Nanobody design against a DUF952 domain-containing protein

The site on this target, a DUF952 domain-containing protein from Actinomycetes, posed a problem of mixed chemistry. Aromatic and small aliphatic side chains lay among histidines, aspartates and exposed backbone, so a binder had to cover nonpolar surface while finding partners for the polar groups it took away from water. No binding measurements entered this work; every structure and outcome was predicted.

Target sequence: MSVRSAVGHRTLAGMSATILHLAHAADWAAAIASGEYAVSTRGATIEQVGYMHCSFTRQVAGVAEAFYADDPEPLVVLEIDVAALEAAGRTVRVEALDGAPEPFPHIYGGPLPVAAVVSVRGAEIDAQGRFRFSDGS

Starting nanobody sequence: QLQLVESGGGLVQPGGSLRLSCEASGSISLILKMAWYRQAPGKQRELVAWIFDSGKTKYADSVKGRFTISRDNAKNTVYLQMNSLRPEDTAIYYCAALTIYNDYPPGHWGKGTPVTVSS

Predicted complex (target, then binder):
Amino acid sequence: MSVRSAVGHRTLAGMSATILHLAHAADWAAAIASGEYAVSTRGATIEQVGYMHCSFTRQVAGVAEAFYADDPEPLVVLEIDVAALEAAGRTVRVEALDGAPEPFPHIYGGPLPVAAVVSVRGAEIDAQGRFRFSDGS
Amino acid sequence: QLQLVESGGGLVQPGGSLRLSCEASGSISLILKMAWYRQAPGKQRELVAWIFDSGKTKYADSVKGRFTISRDNAKNTVYLQMNSLRPEDTAIYYCAALTIYNDYPPGHWGKGTPVTVSS
């Protein structure tokens, strides 16, 4: 397991782990066609931010409620395989940036290859503003 | 650097009104949404209202129908109009902002403006 000496972060290199990304379903559909997903968070590309915002399972509900509560577009949660990211030349860093209260996972090195996504689940924010995975088939 | 400055707090009787202001300066182009939080004595800080860059709003249940968040982009200022005030609205009110670089709110805070509702 590699640990980089930098302020508030470490890499997840060599681990069989997954991390999550909350996405607009339409952006994911477009990424399937192109082979790559270029969004970092709503309103910002990976190129603009310099990394892709991701979360661990325990963090995704808070991100959804904080960033997407006003957003009427359908949402999905992408489950991303870290080993597949590394094979594609990407690096995952777990870091607390800009005064964050805890570290979050971030993907560096360019757009997300769609082949790194191992599952896609629907998601929604209900009328009370609470996140849930959609029951879907 | 992003800076947030609140104003407009004070002492008011139950049933009265106040209008809080929060002026943002510095790196304002990075802001995705602005919010008001409040902290009553002995309690945890809680969300009162959000306004997103889209103009859409969200309110805590305890303030719906009484408080209105709004924004003047020309002045980089967010307002909280507080009507029908109750003693339980007594708190320090904080302005907060969330940027494209943040993983989780709140990203940046003002210093707060006190509001006291008492008869």

Residues were numbered sequentially along each chain, without an antibody numbering scheme. In the starting binder's third binding loop, CDR3, Asp103 hydrogen-bonded to the target's His53 and His106, while Leu98, Ile100, Tyr101 and Tyr104 lay against the target's Phe67, Ala44, Val49 and Gly62, respectively. From CDR1, Leu32 also touched target Phe67, and Lys33 bonded to the backbone of target Ala66. From CDR2, Phe52, Ser54 and Lys56 gathered around target Asp70. Each candidate was made from, and compared with, the best design so far, called the parent.

The first candidate, with valine in place of Ile100 and tyrosine in place of Asp103, was predicted to underperform the parent by a wide margin. In the parent, Ile100 touched target Ala44 and bonded through its backbone to target His53, while Asp103 engaged His53 and His106 of the target. The candidate had no reliable bound arrangement. A bulky phenol may have fitted poorly where a small carboxylate had been, but the effects of the two changes could not be separated.

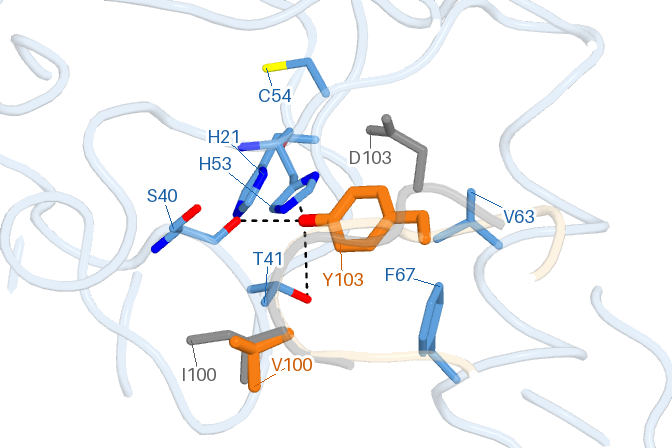
Tyrosine in place of Asp103 and valine in place of Ile100, with old side chains gray, new ones orange and target residues, including Thr41, His53 and Phe67, blue. These views use one predicted model apiece and draw its polar contacts as dashes; the text counts only contacts that most of the models share.

Glutamate in place of Tyr104 was expected to leave the binder holding the target far less tightly. The tyrosine had rested on target Gly62, and without it the binder could not be placed with confidence. Glycine leaves a helix surface open for a flat ring to cover, and a flexible, charged side chain was probably a poor substitute.

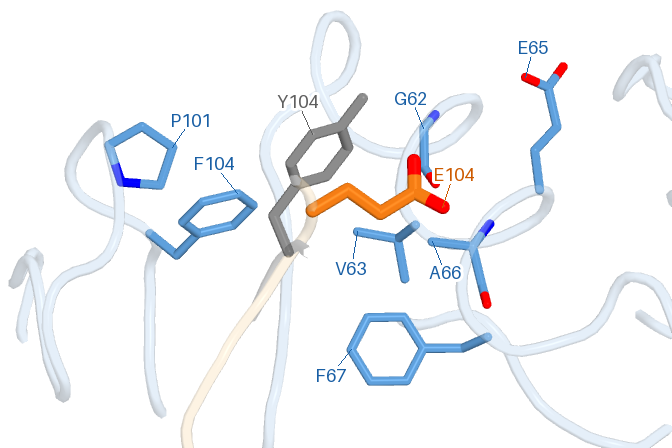
Glutamate in place of Tyr104, laid onto the parent's pose, with target Gly62, Val63, Glu65 and Phe104.

For isoleucine in place of Asp103, the model indicated severely impaired binding. The aspartate had lain against target Phe104 and His106 as well as bonding to the histidine pair, and no dependable complex emerged once it was gone. Isoleucine has no side-chain hydrogen-bonding group, which suggested that this spot needed a polar partner despite its aromatic surroundings.

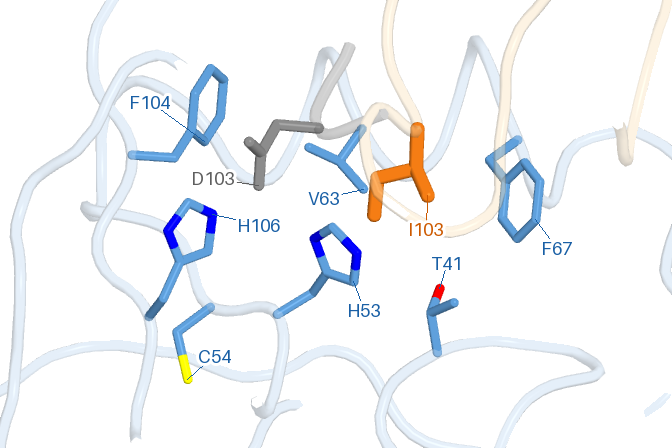
Isoleucine in place of Asp103, with target His53, Phe104 and His106.

The binder with histidines in place of both Ser54 and Tyr101 roughly matched the parent in predicted binding, and the parent was kept. Position 54 lost its hydrogen bond to target Asp70. The binder's His101 preserved the contact with target Val49 and the backbone bond to target Tyr51, while adding a bond to the Val49 backbone and packing against Tyr51. Binder Phe52 also reached target Arg42. Gains and losses may have cancelled, or neither change may have mattered much.

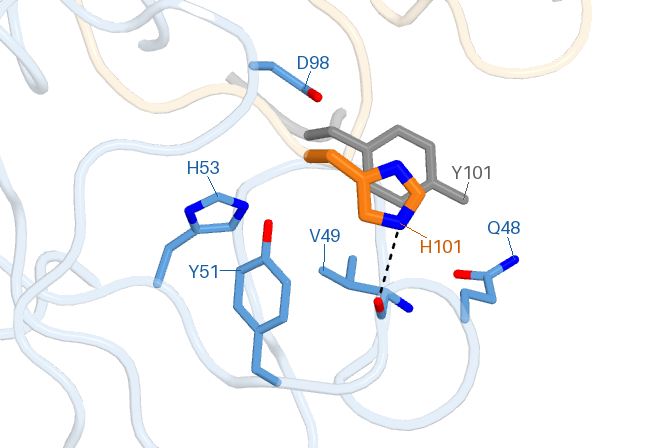
Histidine in place of Tyr101, with target Gln48, Val49 and Tyr51.

Serine in place of Leu30, together with glycine in place of Pro105, was predicted to leave the binder gripping the target more tightly, and this candidate became the parent. Neither position had a lasting contact with the target before or after, so contacts did not explain the gain. Glycine may have let CDR3 settle more comfortably, or serine may have suited CDR1 better than leucine.

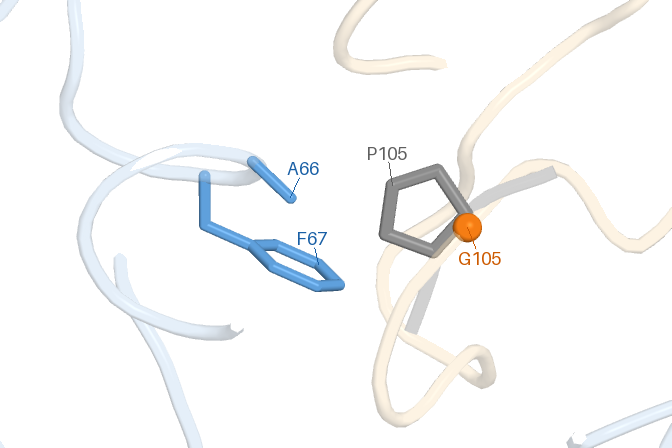
Glycine in place of Pro105, with target Ala66 and Phe67.

With leucines in place of both Lys33 and Asp103, the model gave greatly impaired binding. The lysine had bonded to the backbone of target Ala66, and the aspartate to target His53 and His106. Leucine side chains could do neither job, and the candidate found no convincing position on the target. The result agreed with the earlier loss of Asp103 but left the importance of Lys33 unresolved.

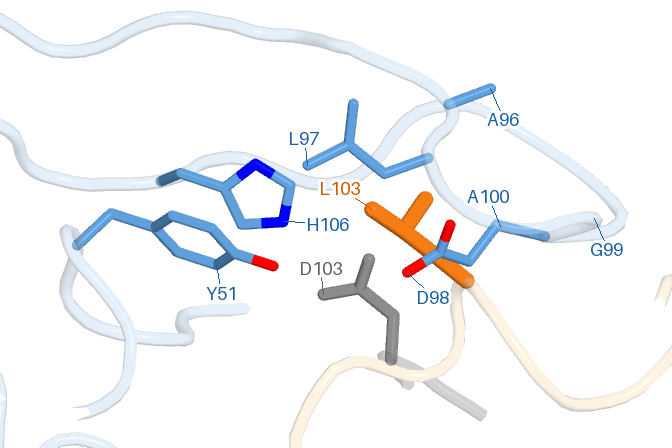
Leucine in place of Asp103, laid onto the parent's pose, with target Tyr51, Leu97, Asp98 and His106.

The candidate with arginine in place of Phe52 and valine in place of Ile100 fell short of the parent in computed binding. In this parent, Phe52 lay against target Phe67, Ala69 and Asp70. Arginine kept only Asp70 of these, forming a salt bridge with it, and came near the like charge of target Arg42. The binder's Trp50 and Lys56 also lost their hold on target Ala69. Valine retained the isoleucine's contacts, so arginine seemed the likelier cause, although it was not tried alone.

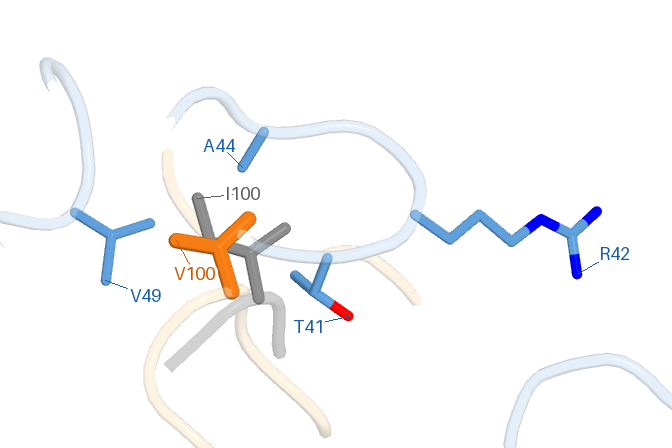
Valine in place of Ile100, with target Thr41, Arg42, Ala44 and Val49.

Phenylalanine in place of Leu32 and tryptophan in place of Tyr104 were expected to leave the binder less tightly bound. Position 32 still touched target Phe67. The tryptophan kept target Phe104 but exchanged Gly62 and Pro101 for Val63, and binder Trp50 came away from target Ala69. The larger side chains may have shifted the fit, with the share of each unknown.

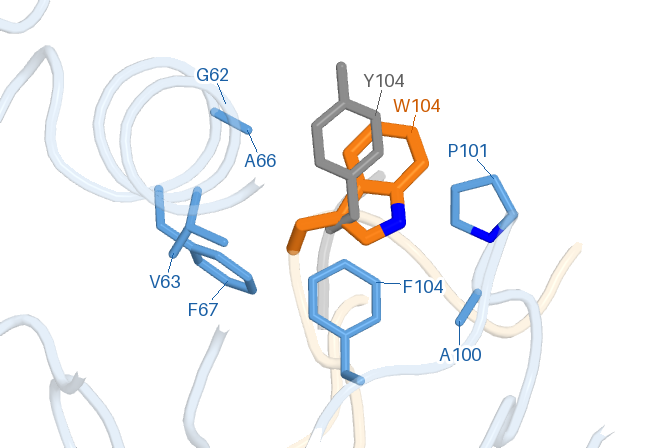
Tryptophan in place of Tyr104, with target Gly62, Val63, Pro101 and Phe104.

The prediction for glycine in place of Thr99 was impaired binding. Both residues only grazed target Phe67, so the contacts offered no explanation. Threonine restricts the backbone much more than glycine does, and it may have helped to hold the neighbouring binder residues Leu98 and Ile100 in position.

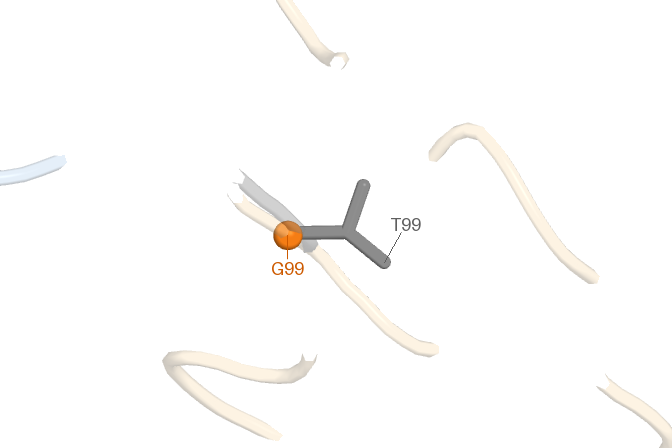
Glycine in place of Thr99, with no target residue near enough to be drawn.

The binder with glycine in place of Ser30 was predicted to outbind the parent, and the change was carried forward. Neither residue made a steady contact with the target. Glycine can adopt backbone angles that strain other residues, so an indirect effect on the shape of CDR1 was plausible.

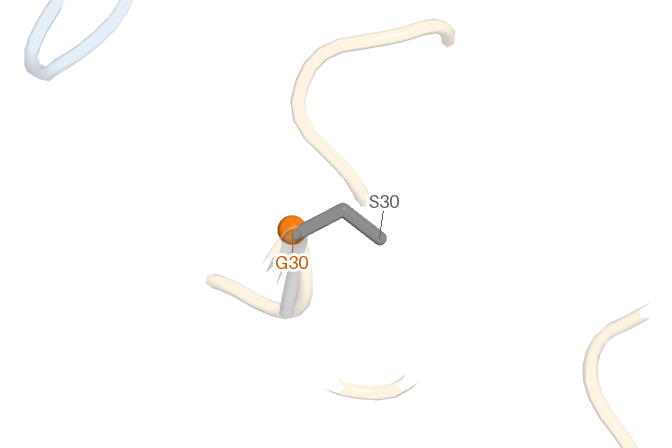
Glycine in place of Ser30, with no target residue close enough to appear.

Isoleucine in place of Leu98 left the modelled binder attached less tightly. Both isomers lay against target Phe67, but the binder's Ile100 lost a contact with target Thr41 that it had in this parent. Moving the side-chain branch closer to the backbone may have nudged the loop, even though size and hydrophobicity hardly changed.

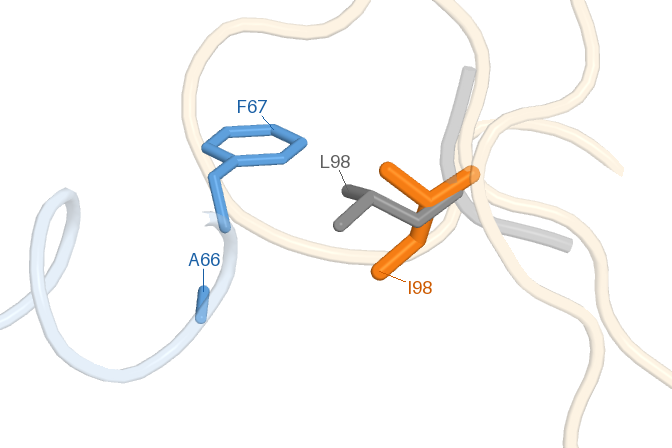
Isoleucine in place of Leu98, with target Ala66 and Phe67.

For serine in place of Asn102, the model returned weaker binding. Like the asparagine, the serine only brushed target His53, Phe67 and Asp98. Elsewhere, binder His108 gained a hydrogen bond to target Asp98, but binder Ser54 and Ile100 stopped packing against target Asp70 and Thr41, respectively. The asparagine therefore seemed to matter through the seating of other residues.

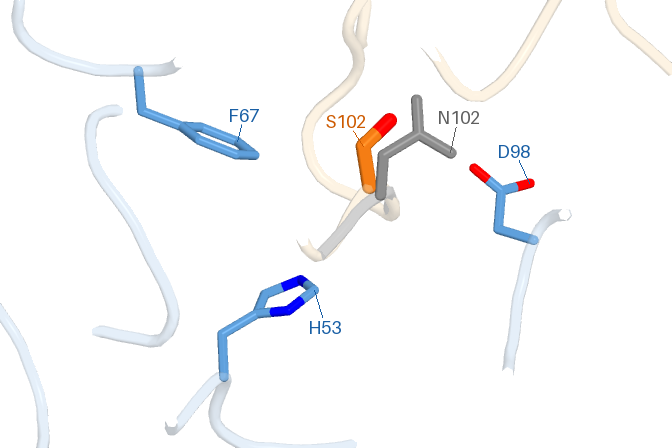
Serine in place of Asn102, with target His53, Phe67 and Asp98.

The candidate with serines in place of both Gly30 and Asn102 was computed to underperform the parent. Position 30 still had no steady target contact. This time Ser102 hydrogen-bonded to target Asp98, which binder Tyr101 also touched, but Ile100 again lost target Thr41. Each serine had been less favourable in a separate comparison, and the new contacts evidently did not make up the difference.

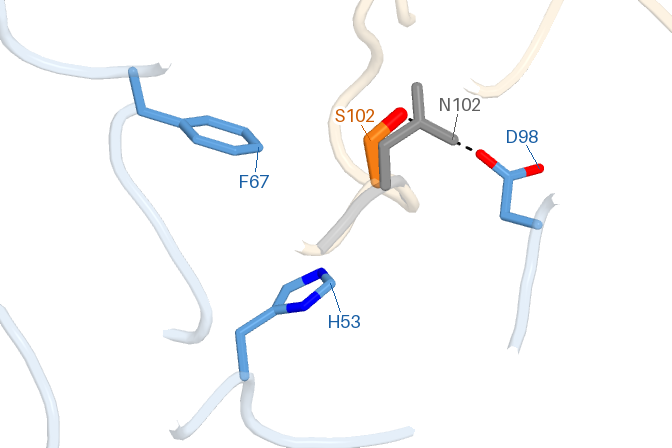
Serine in place of Asn102 in the candidate with two changes, with target His53, Phe67 and Asp98.

Glutamate in place of Asp103 was predicted to leave the binder holding the target less tightly. It kept the bonds to target His53 and His106 and the contact with target Phe104, but no longer packed against His106. Binder Leu98 gained contact with target Ala66, and binder Tyr104 a bond to target Glu102. Against that, binder Tyr101 lost its backbone bond to target Tyr51, and binder Ser54 its packing with target Asp70. Keeping the carboxylate probably made this milder than the other replacements of Asp103, while the extra methylene may have displaced the loop.

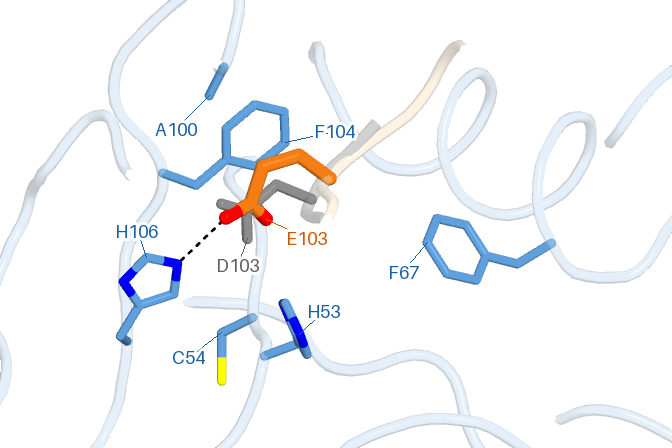
Glutamate in place of Asp103, with target His53, Phe104 and His106.

With asparagine in place of the binder's Asp53, the model showed improved binding, and this candidate became the parent. Neither side chain touched the target consistently, so no direct contact accounted for the result. Because the adjacent binder residues met target Asp70, removing a negative charge here may have eased repulsion.

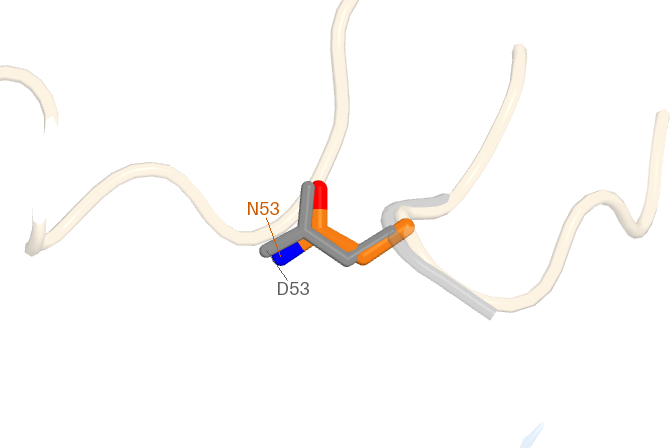
Asparagine in place of Asp53, with no target residue near enough to be shown.

The binder with isoleucine in place of Trp50 and arginine in place of Ile100 was predicted to fall far below the parent. Trp50 had covered target Ala69, and Ile100 had nestled among target Thr41, Ala44 and Val49, its backbone bonded to target His53. No trustworthy bound structure was obtained. A long, charged side chain probably suited that small, largely nonpolar patch poorly, though losing the tryptophan could also have been responsible.

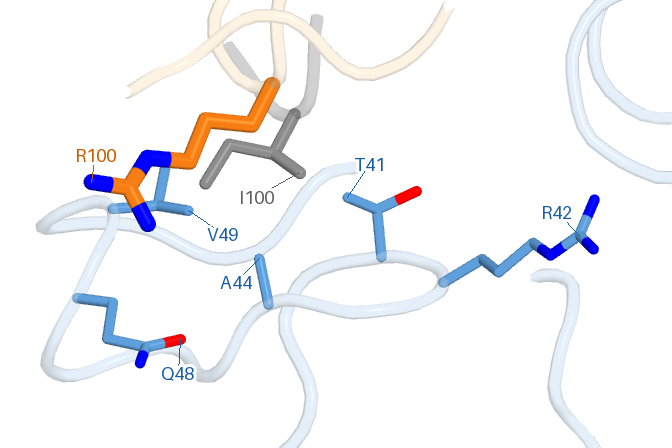
Arginine in place of Ile100, with target Thr41, Arg42, Ala44 and Val49.

The best design overall carried glycine in place of Leu30, asparagine in place of Asp53 and glycine in place of Pro105. It was predicted to bind far better than the starting nanobody, and its interface was modelled with confidence.

Final sequence: QLQLVESGGGLVQPGGSLRLSCEASGSISGILKMAWYRQAPGKQRELVAWIFNSGKTKYADSVKGRFTISRDNAKNTVYLQMNSLRPEDTAIYYCAALTIYNDYGPGHWGKGTPVTVSS

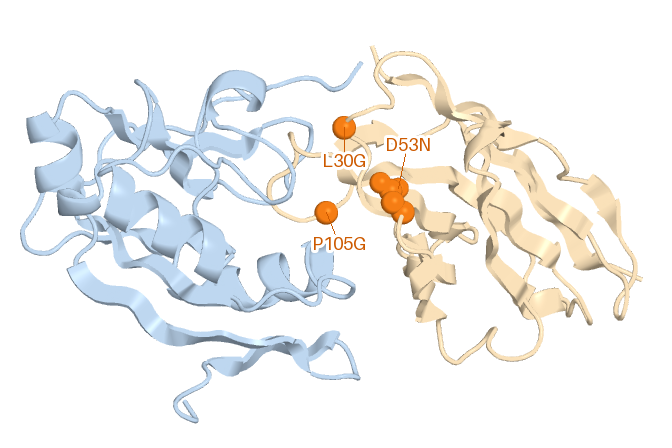
The whole final complex, with the target pale blue, the binder pale orange and the side chains that differ from the start as orange spheres.

Taken together, the predictions favoured a binder with a short carboxylate, Asp103, facing the target's His53 and His106. Around it they favoured keeping nonpolar Ile100 against target Thr41, Ala44 and Val49, Leu32 and Leu98 against target Phe67, and the ring of Tyr104 over target Gly62, Val63 and Phe104. At binder position 101, either tyrosine or histidine appeared acceptable beside target Val49. The best design also kept aromatic Trp50 and Phe52 on target Ala69, with polar Lys33, Ser54 and Lys56 bonding to the target's stretch from Ala66 to Asp70.

The predicted gains came from binder positions without steady target contact: glycine at 30, neutral asparagine at 53 and possibly glycine at 105, which was never tried alone. The predictions argued most strongly against a nonpolar residue at 103 or an acid at 104. They also disfavoured a longer acid at 103, isoleucine at 98, and trimming Thr99 or Asn102. Less certainly, because these changes came in pairs, they counted against arginine at 52 or 100 and bulkier side chains at 32 and 104.